# Designing a minibinder against a Streptomyces IclR-ED domain-containing protein

The target was an IclR-ED domain-containing protein from Streptomyces.

Target sequence, possibly a single domain: MSLKRHVRTRVTVVRAGDTTTLVSLEGWYGGVLLAPVDTRIVVAAVGMSRHCLPDTQLWVMARHTARAAEDLDLRGWEPCSLPRAA

Starting binder sequence: DEKKEFKELQIALWDVVDEVDKKGDKKLAKRLSRFVFKLALFALKVLITKDKKIFDEELEKLEKEFGPDVARLVKKRKKKMVDFVDRIAKKRQ

Co-folded model of the target and the binder:
Amino acid sequence: MSLKRHVRTRVTVVRAGDTTTLVSLEGWYGGVLLAPVDTRIVVAAVGMSRHCLPDTQLWVMARHTARAAEDLDLRGWEPCSLPRAA
Amino acid sequence: DEKKEFKELQIALWDVVDEVDKKGDKKLAKRLSRFVFKLALFALKVLITKDKKIFDEELEKLEKEFGPDVARLVKKRKKKMVDFVDRIAKKRQ
């Protein structure tokens, strides 16, 4: 297999530190294992200070077959719209 | 619940990484981040399988790979994760 497929993935910010933001990815290890992301990337994607980031949701393209966070190859960060009914 | 406690333990470990990175020791922070991630992964395997036999073996290998200095930086928070793993494994007996 020459290319691994990216999947549009809902991400929840769990904690936004000075340099590292921890996120859970829906469908990757059941959302239980946290992945580190450069805080600057997340701040730029949402347009909010890091202090407002916890519990925000974003979309990202992720390789769900990755065993380690560095192999997720996260790209295409987008802020999520507001929660919707049903 | 167990998932919430596990997430909080991960956060506590990553806070150490962030502190080292803020102090400017980028190489140590990178090494510590790899240690912290692998520790969390091995603990997750126990959360799923309820069997800590592999966790004990892998933790020993991990500490040898990264050296005692890395393990010492997170000693207290590593112990909390180990205690959590022990509790998870005991519930299955």
């Amino acid at each position: 297999m020459s290319l691994k497929r990216h999947v549009r993935t809902r991400v929840t910010v769990v904690r936004a530190g000075d340099t590292t933001t921890l996120v859970s990815l829906e469908g990757w290890y059941g959302g239980v294992l946290l992945a580190p992301v450069d805080t600057r990337i997340v701040v730029a994607a949402v347009g909010m200070s890091r202090h407002c980031l916890p519990d925000t949701q974003l979309w990202v393209m992720a390789r769900h077959t990755a065993r380690a966070a560095e192999d997720l190859d996260l790209r295409g960060w987008e802020p999520c719209s507001l929660p919707r009914a049903a | 619940d167990e998932k919430k406690e596990f997430k909080e333990l991960q956060i506590a470990l990553w806070d150490v990484v962030d502190e080292v990175d803020k102090k400017g020791d980028k190489k140590l922070a990178k090494r510590l981040s790899r240690f912290v991630f692998k520790l969390a992964l091995f603990a997750l395997k126990v959360l799923i399988t309820k069997d800590k036999k592999i966790f004990d073996e892998e933790l020993e290998k991990l500490e040898k790979e990264f050296g005692p200095d890395v393990a010492r930086l997170v000693k207290k928070r590593k112990k909390k994760m180990v205690d959590f793993v022990d509790r998870i494994a005991k519930k299955r007996q």

All structures and all effects of substitutions were inferred from computational predictions, and none was measured.

## Contacts around the target's V32–L34 loop

The first mutant, Q10→I in binder helix 1, gave a large predicted loss against the starting design, which remained the reference. Glutamine had hydrogen-bonded to the backbone of target V32 and L34 and rested against L33 and L34. Isoleucine kept only the contact with L34. A branched, nonpolar side chain may fit poorly beside backbone groups that need a polar partner or access to water.

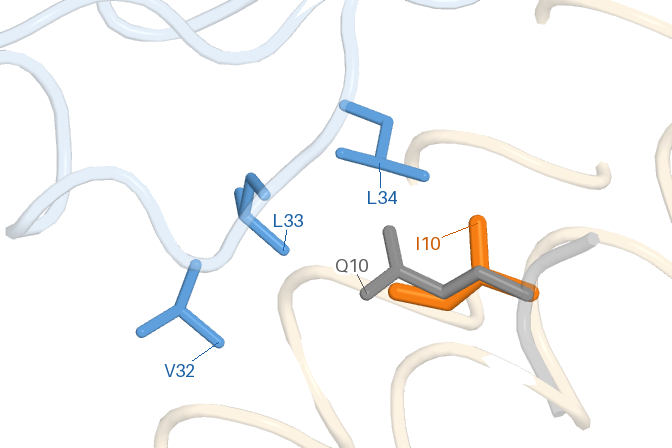
Q10→I beside target V32, L33 and L34, with the old side chain in gray, the new one in orange and target residues in blue. Each close-up shows one of several predicted models, with close polar atoms joined by dashes; the discussion ignores those that don't recur across predictions.

Combining Q10→H and D21→E in helix 1 with F37→I and L44→A in helix 2 reduced predicted binding. Histidine lacked glutamine's backbone hydrogen bonds, while E21 preserved the bond to target T19. Position 37 exchanged target W28, L33, A68 and A69 for P36 alone, and alanine at 44 reached target L33 but no longer Y29 or V32. Thinner hydrophobic packing plausibly contributed, although no single substitution could be blamed.

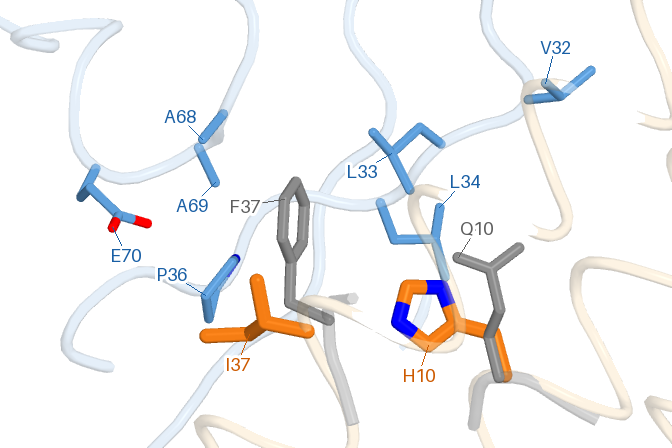
F37→I and Q10→H with target V32–L34, P36 and A68–E70.

Predicted binding was unchanged by K7→R, K22→V, F37→Y and L47→F together, and the set was not kept. R7 gained a contact with target V14, while V22 still touched target D18 but could not form lysine's salt bridge. Y37 hydrogen-bonded to the backbone of target R67 and A69 but gave up W28 and L33. Position 47 stayed clear of the target. These changes may have cancelled, or each may have mattered little.

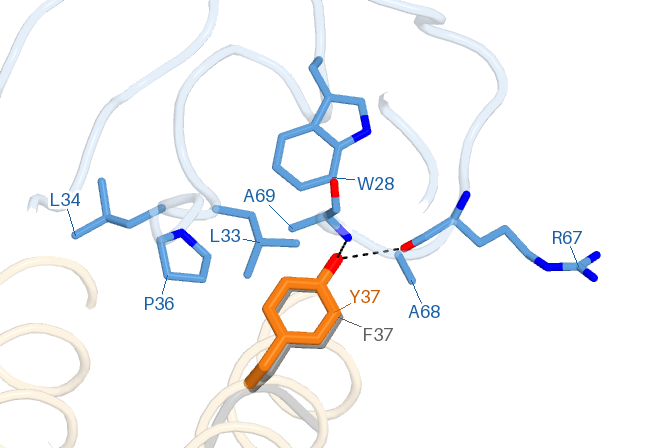
F37→Y among target W28, L33, L34, P36 and R67–A69.

## The target's G17–T20 turn and the binder's helices

D18→E in binder helix 1 produced a predicted gain and became the reference. Both acids hydrogen-bonded to the backbone of target D18, T19 and T20, despite the like charge on target D18. Glutamate gave up a further hydrogen bond to target T19 but added packing against G17 and D18. Its extra methylene probably let it lie along the turn while still offering a carboxylate to the backbone amides.

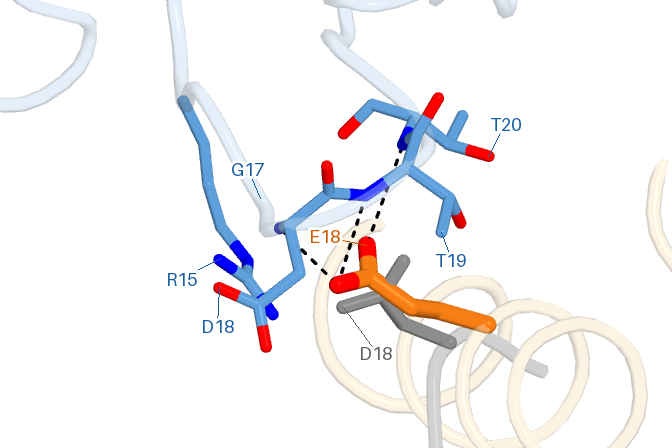
Binder D18→E beside target R15 and G17–T20.

L47→M in helix 2 had a neutral predicted effect and was not retained. Neither side chain made lasting contact with the target, so this exchange of similar hydrophobic residues had little to act on.

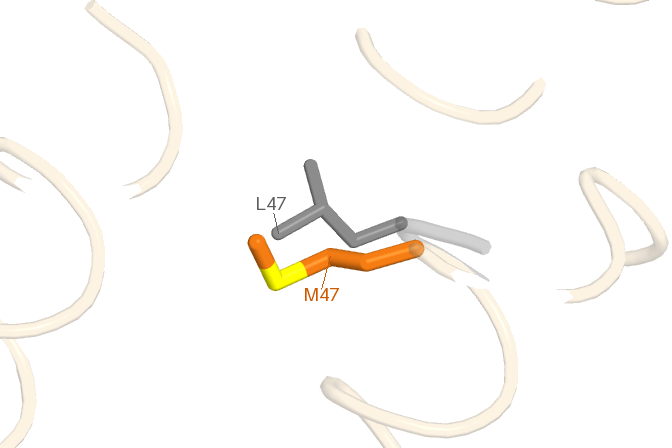
L47→M, with no target residue near enough to be shown.

A large predicted loss followed Q10→Y, W14→V, K22→H and F37→N. The mutant could not be placed reliably on the target, so its contacts were unknown. In the reference, W14 had covered target L22 and P36, F37 had lain against W28, L33 and R67–A69, and Q10 and K22 had supplied polar links. Removing both of those aromatic side chains may have left too little nonpolar surface, but their share of the loss was not isolated.

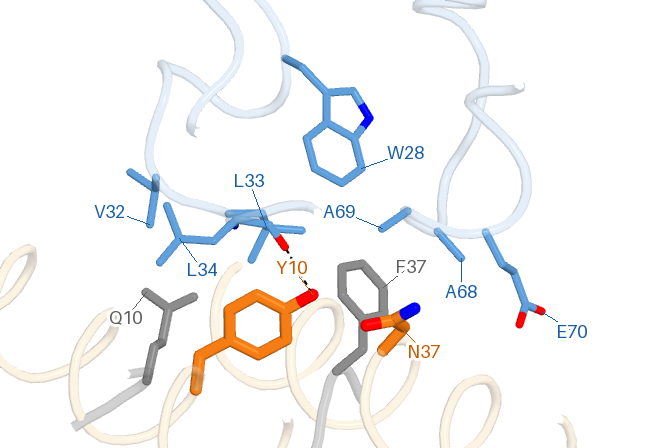
F37→N and Q10→Y with target W28, V32–L34 and A68–E70.

With L41→K in helix 2, predicted binding was unchanged, and leucine stayed. Lysine preserved the contacts with target Y29 and L33, presumably through its aliphatic stem, and added a hydrogen bond to the backbone of target R67. Binder F37 meanwhile lost contact with R67, which may have offset the new bond.

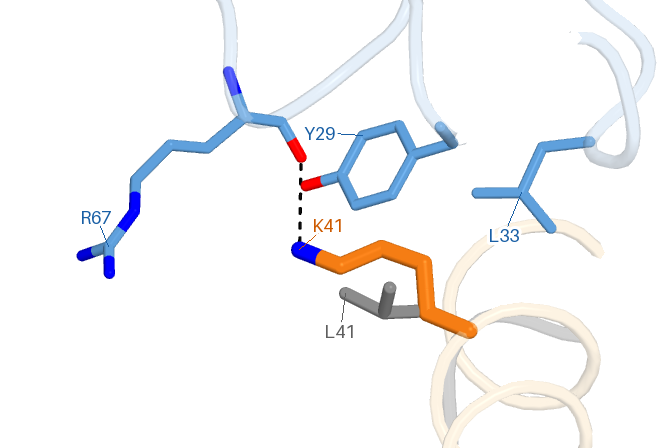
L41→K beside target Y29, L33 and R67.

## Helix 1 across the target's strands and neighbouring loop

K7→G also made no appreciable difference to predicted binding and was set aside. Lysine had leaned on target V14 in this reference, whereas glycine only grazed L34, and binder F37 again lost target R67. Neither lost contact appeared essential.

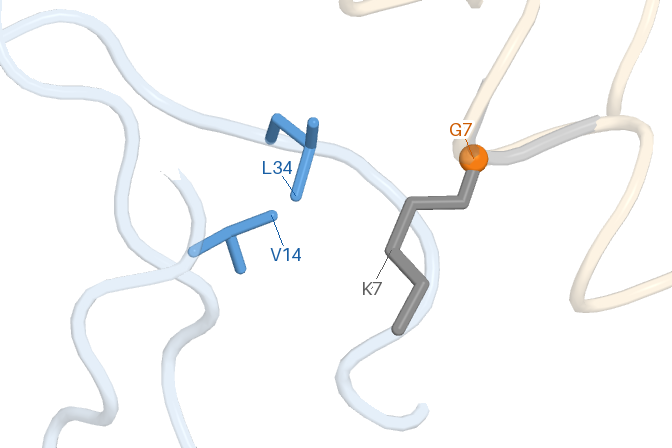
K7→G with target V14 and L34.

The mutant carrying F6→L, I11→V, W14→Y and F35→H improved predicted binding, and all four substitutions joined E18 in the reference. L6 kept target V32 but released L33. V11 held target L22 and touched R15 in place of V14, while Y14 covered L22 and P36 as tryptophan had. Position 35, in helix 2, had no persistent target contact before or after.

Binder K7 also shifted, leaving target V14 to lie against V32 and hydrogen-bond to the backbone of G31. Three smaller side chains on one face may have let helix 1 settle more comfortably, but the gain could be assigned only to the group.

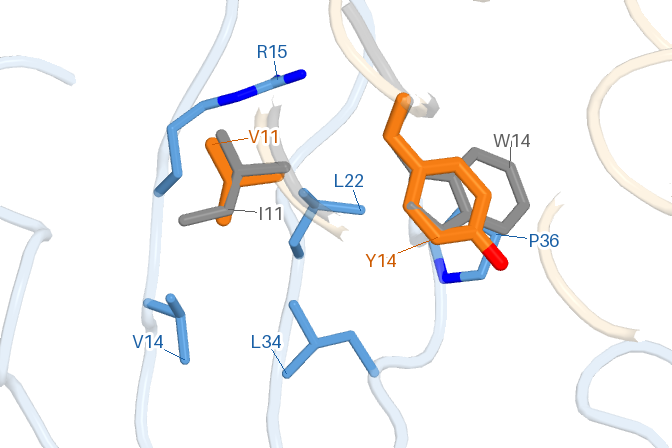
I11→V and W14→Y against target V14, R15, L22, L34 and P36.

Q10→S left predicted binding unchanged, and glutamine was retained. Serine lost both backbone hydrogen bonds to target V32 and L34 and made only glancing contact with L34. Those bonds were therefore dispensable, at least in this reference. The earlier loss with isoleucine may have reflected its shape and nonpolar character, since a small polar residue could leave the loop open to water, although the two were tested in different backgrounds.

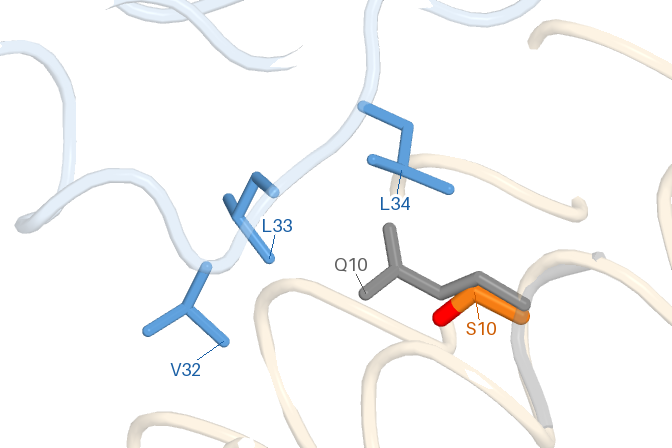
Q10→S beside target V32, L33 and L34.

## Helix 2 beside target L33 and E70

The predicted effect of A40→S was neutral, so alanine remained. Both small residues only brushed target L33, and the added hydroxyl found no hydrogen-bonding partner on the target.

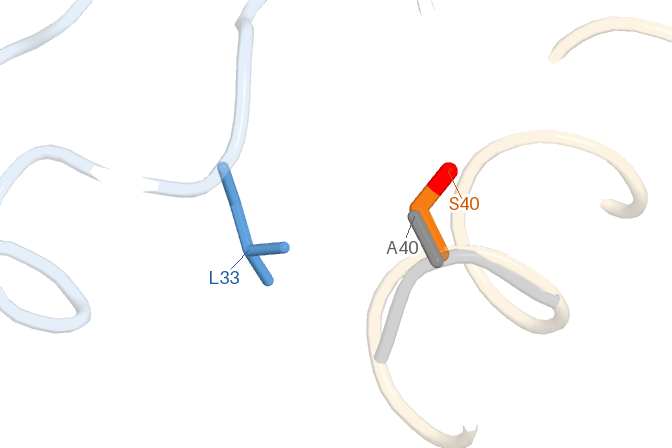
A40→S near target L33.

R34→K brought neither a predicted gain nor a loss and was not carried forward. Lysine maintained the salt bridge to target E70 and also lay against that residue, while binder L44 lost contact with target V32. Either positive side chain seemed adequate opposite this acid.

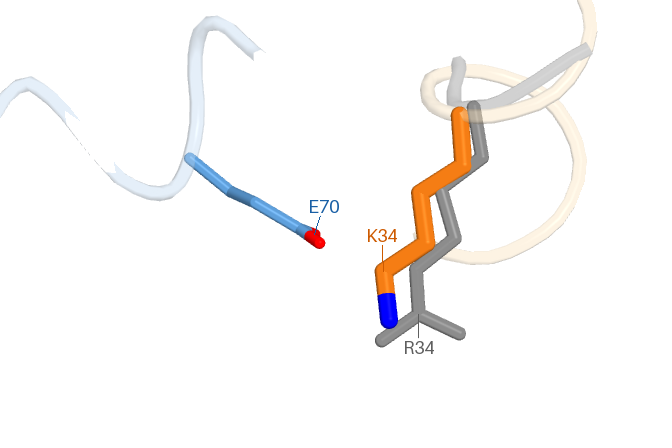
R34→K opposite target E70.

## The charged patch around target R15 and D18

Together, K3→R, Y14→R, D15→P and E18→K had a strongly negative predicted effect. No dependable arrangement of the complex emerged, leaving only the old contacts to interpret. K3 had touched target V32, Y14 had covered L22 and P36, and both D15 and E18 had formed salt bridges with target R15 in this reference. The mutant removed both acids, added positive charge near that arginine and put a proline within helix 1, any of which could have been disruptive.

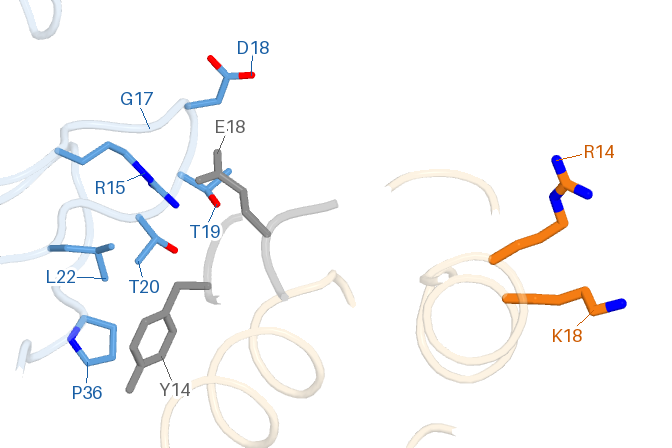
E18→K and Y14→R overlaid on the reference pose, with target R15, G17–T20, L22 and P36.

Predicted binding was also sharply reduced by Q10→N, E18→K, K22→R and L41→V. K18 scarcely reached target R15 and G17, losing glutamate's salt bridge and its hydrogen bonds to the turn's backbone. N10 touched target L34 without glutamine's hydrogen bonds. R22 preserved the salt bridge to target D18, and V41 still met Y29 and L33. Because serine had been tolerated at 10, the charge reversal at 18 was the likeliest cause, though it was never tested alone.

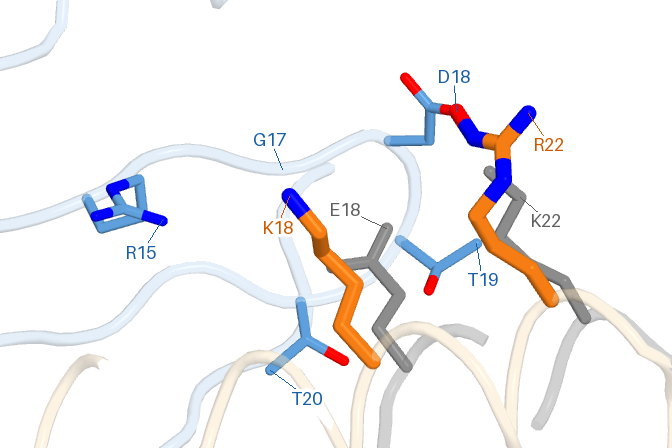
E18→K and K22→R beside target R15 and G17–T20.

## The start of helix 1 at target V32

K3→Q left predicted binding where it was and was not adopted. Glutamine rested on target V32 as lysine had, suggesting that this contact did not depend on a positive charge.

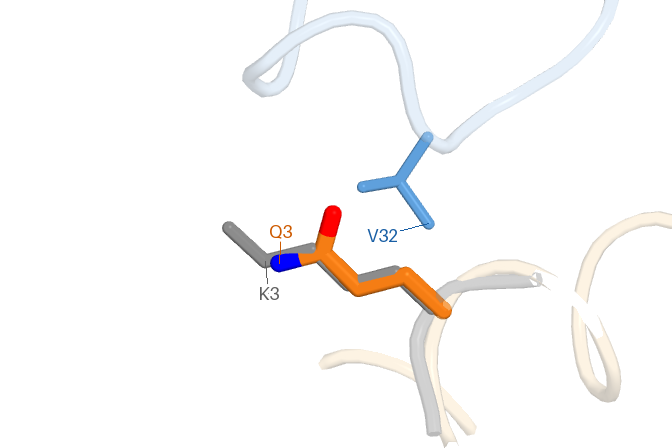
K3→Q next to target V32.

For K7→L, the predicted effect was again neutral, and lysine stayed. Leucine lost the hydrogen bond to the backbone of target G31, kept V32 and added L34. Extra nonpolar contact may have compensated, although the earlier tolerance of glycine suggested that position 7 simply contributed little.

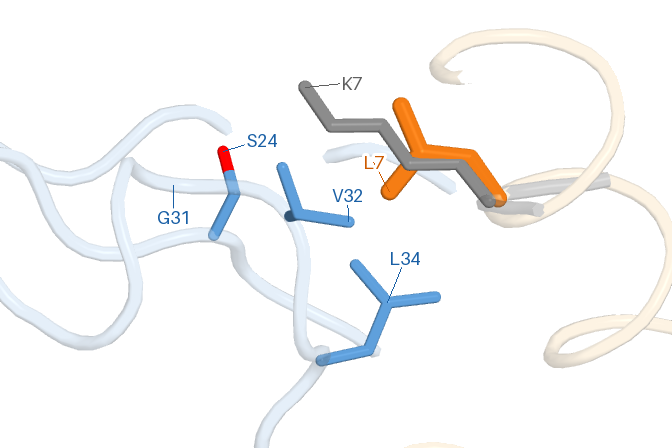
K7→L among target S24, G31, V32 and L34.

## Helix 1 from the target's turn to L22 and P36

K22→F resulted in a predicted loss. Lysine had lain against target D18 and formed a salt bridge with it, whereas phenylalanine made no stable target contact. Binder E18 also lost its packing against target D18. Valine at 22 had lacked the salt bridge in an earlier, neutral combination but had still touched that aspartate, so the loss here may have come from the wider loosening around it as well as from the missing charge.

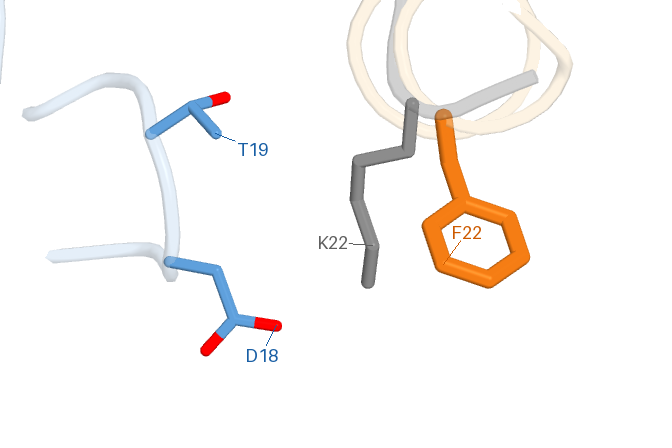
K22→F near target D18 and T19.

Introducing Y14→W, E18→D, A40→G and K53→E reduced predicted binding. W14 still covered target L22 and P36, G40 remained at the fringe of L33, and position 53 in helix 3 stayed off the interface. Aspartate at 18 hydrogen-bonded to target T19 and T20 but lost glutamate's backbone bonds, its packing and its salt bridge to R15. Elsewhere, binder R34 lost its salt bridge to target E70, and F37 lost target R67. The result agreed with the earlier preference for glutamate, although a helix-weakening glycine or the other substitutions could have contributed.

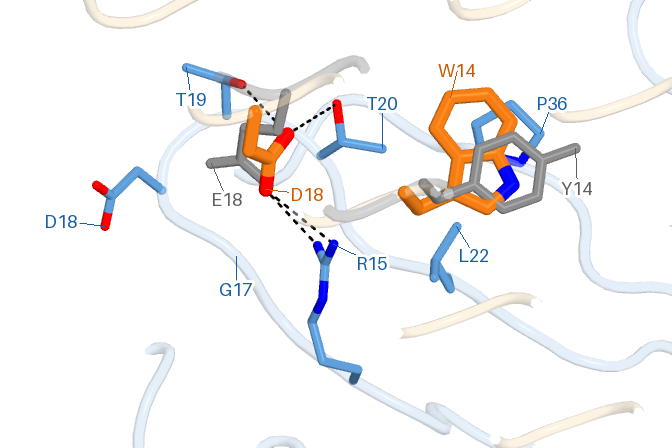
E18→D and Y14→W with target R15, G17–T20, L22 and P36.

After Y14→F, predicted binding was unchanged, and tyrosine was kept. Phenylalanine covered the same target residues, L22 and P36, which suggested that the ring supplied the contact and the hydroxyl added little.

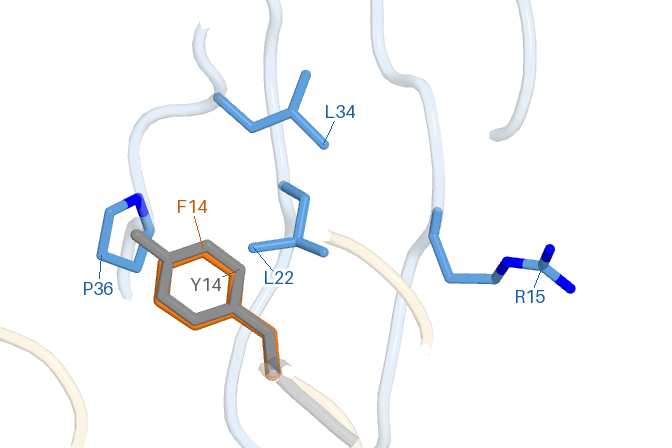
Y14→F beside target R15, L22, L34 and P36.

## The whole interface

The best design carried D18→E together with F6→L, I11→V, W14→Y and F35→H. Its predicted binding was improved over the start, and its interface was modelled with confidence.

Final binder sequence: DEKKELKELQVALYDVVEEVDKKGDKKLAKRLSRHVFKLALFALKVLITKDKKIFDEELEKLEKEFGPDVARLVKKRKKKMVDFVDRIAKKRQ

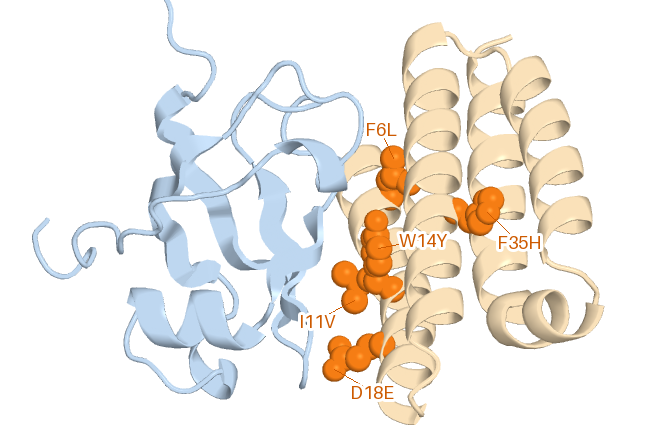
The final complex, with the target in pale blue, the binder in pale orange and side chains that differ from the start as orange spheres.

The predictions most clearly favored glutamate at binder position 18, the only single substitution to give a gain. In the final design it reached both the backbone of the target's turn and R15. Around it, binder D15 paired with target R15, D21 hydrogen-bonded to T19, and K22 paired with target D18. An aromatic ring at 14 suited target L22 and P36, with tyrosine and phenylalanine performing alike, while glutamine or serine at 10 suited the V32–L34 loop. The smaller hydrophobic residues at 6 and 11 were favored only as part of a group.

On helix 2, the favored designs kept an aromatic residue at 37, aliphatic surface at 41 and 44 against target Y29 and L33, and a positive residue at 34 opposite target E70. The evidence for 37 and 44 came only from combined substitutions. Positions 3, 7, 40 and 47 tolerated the single changes tried.

The predictions disfavored isoleucine at 10 and phenylalanine at 22. With less certainty about individual causes, they also argued against lysine at 18, proline at 15, loss of the rings at 14 and 37, and trimming position 44 to alanine.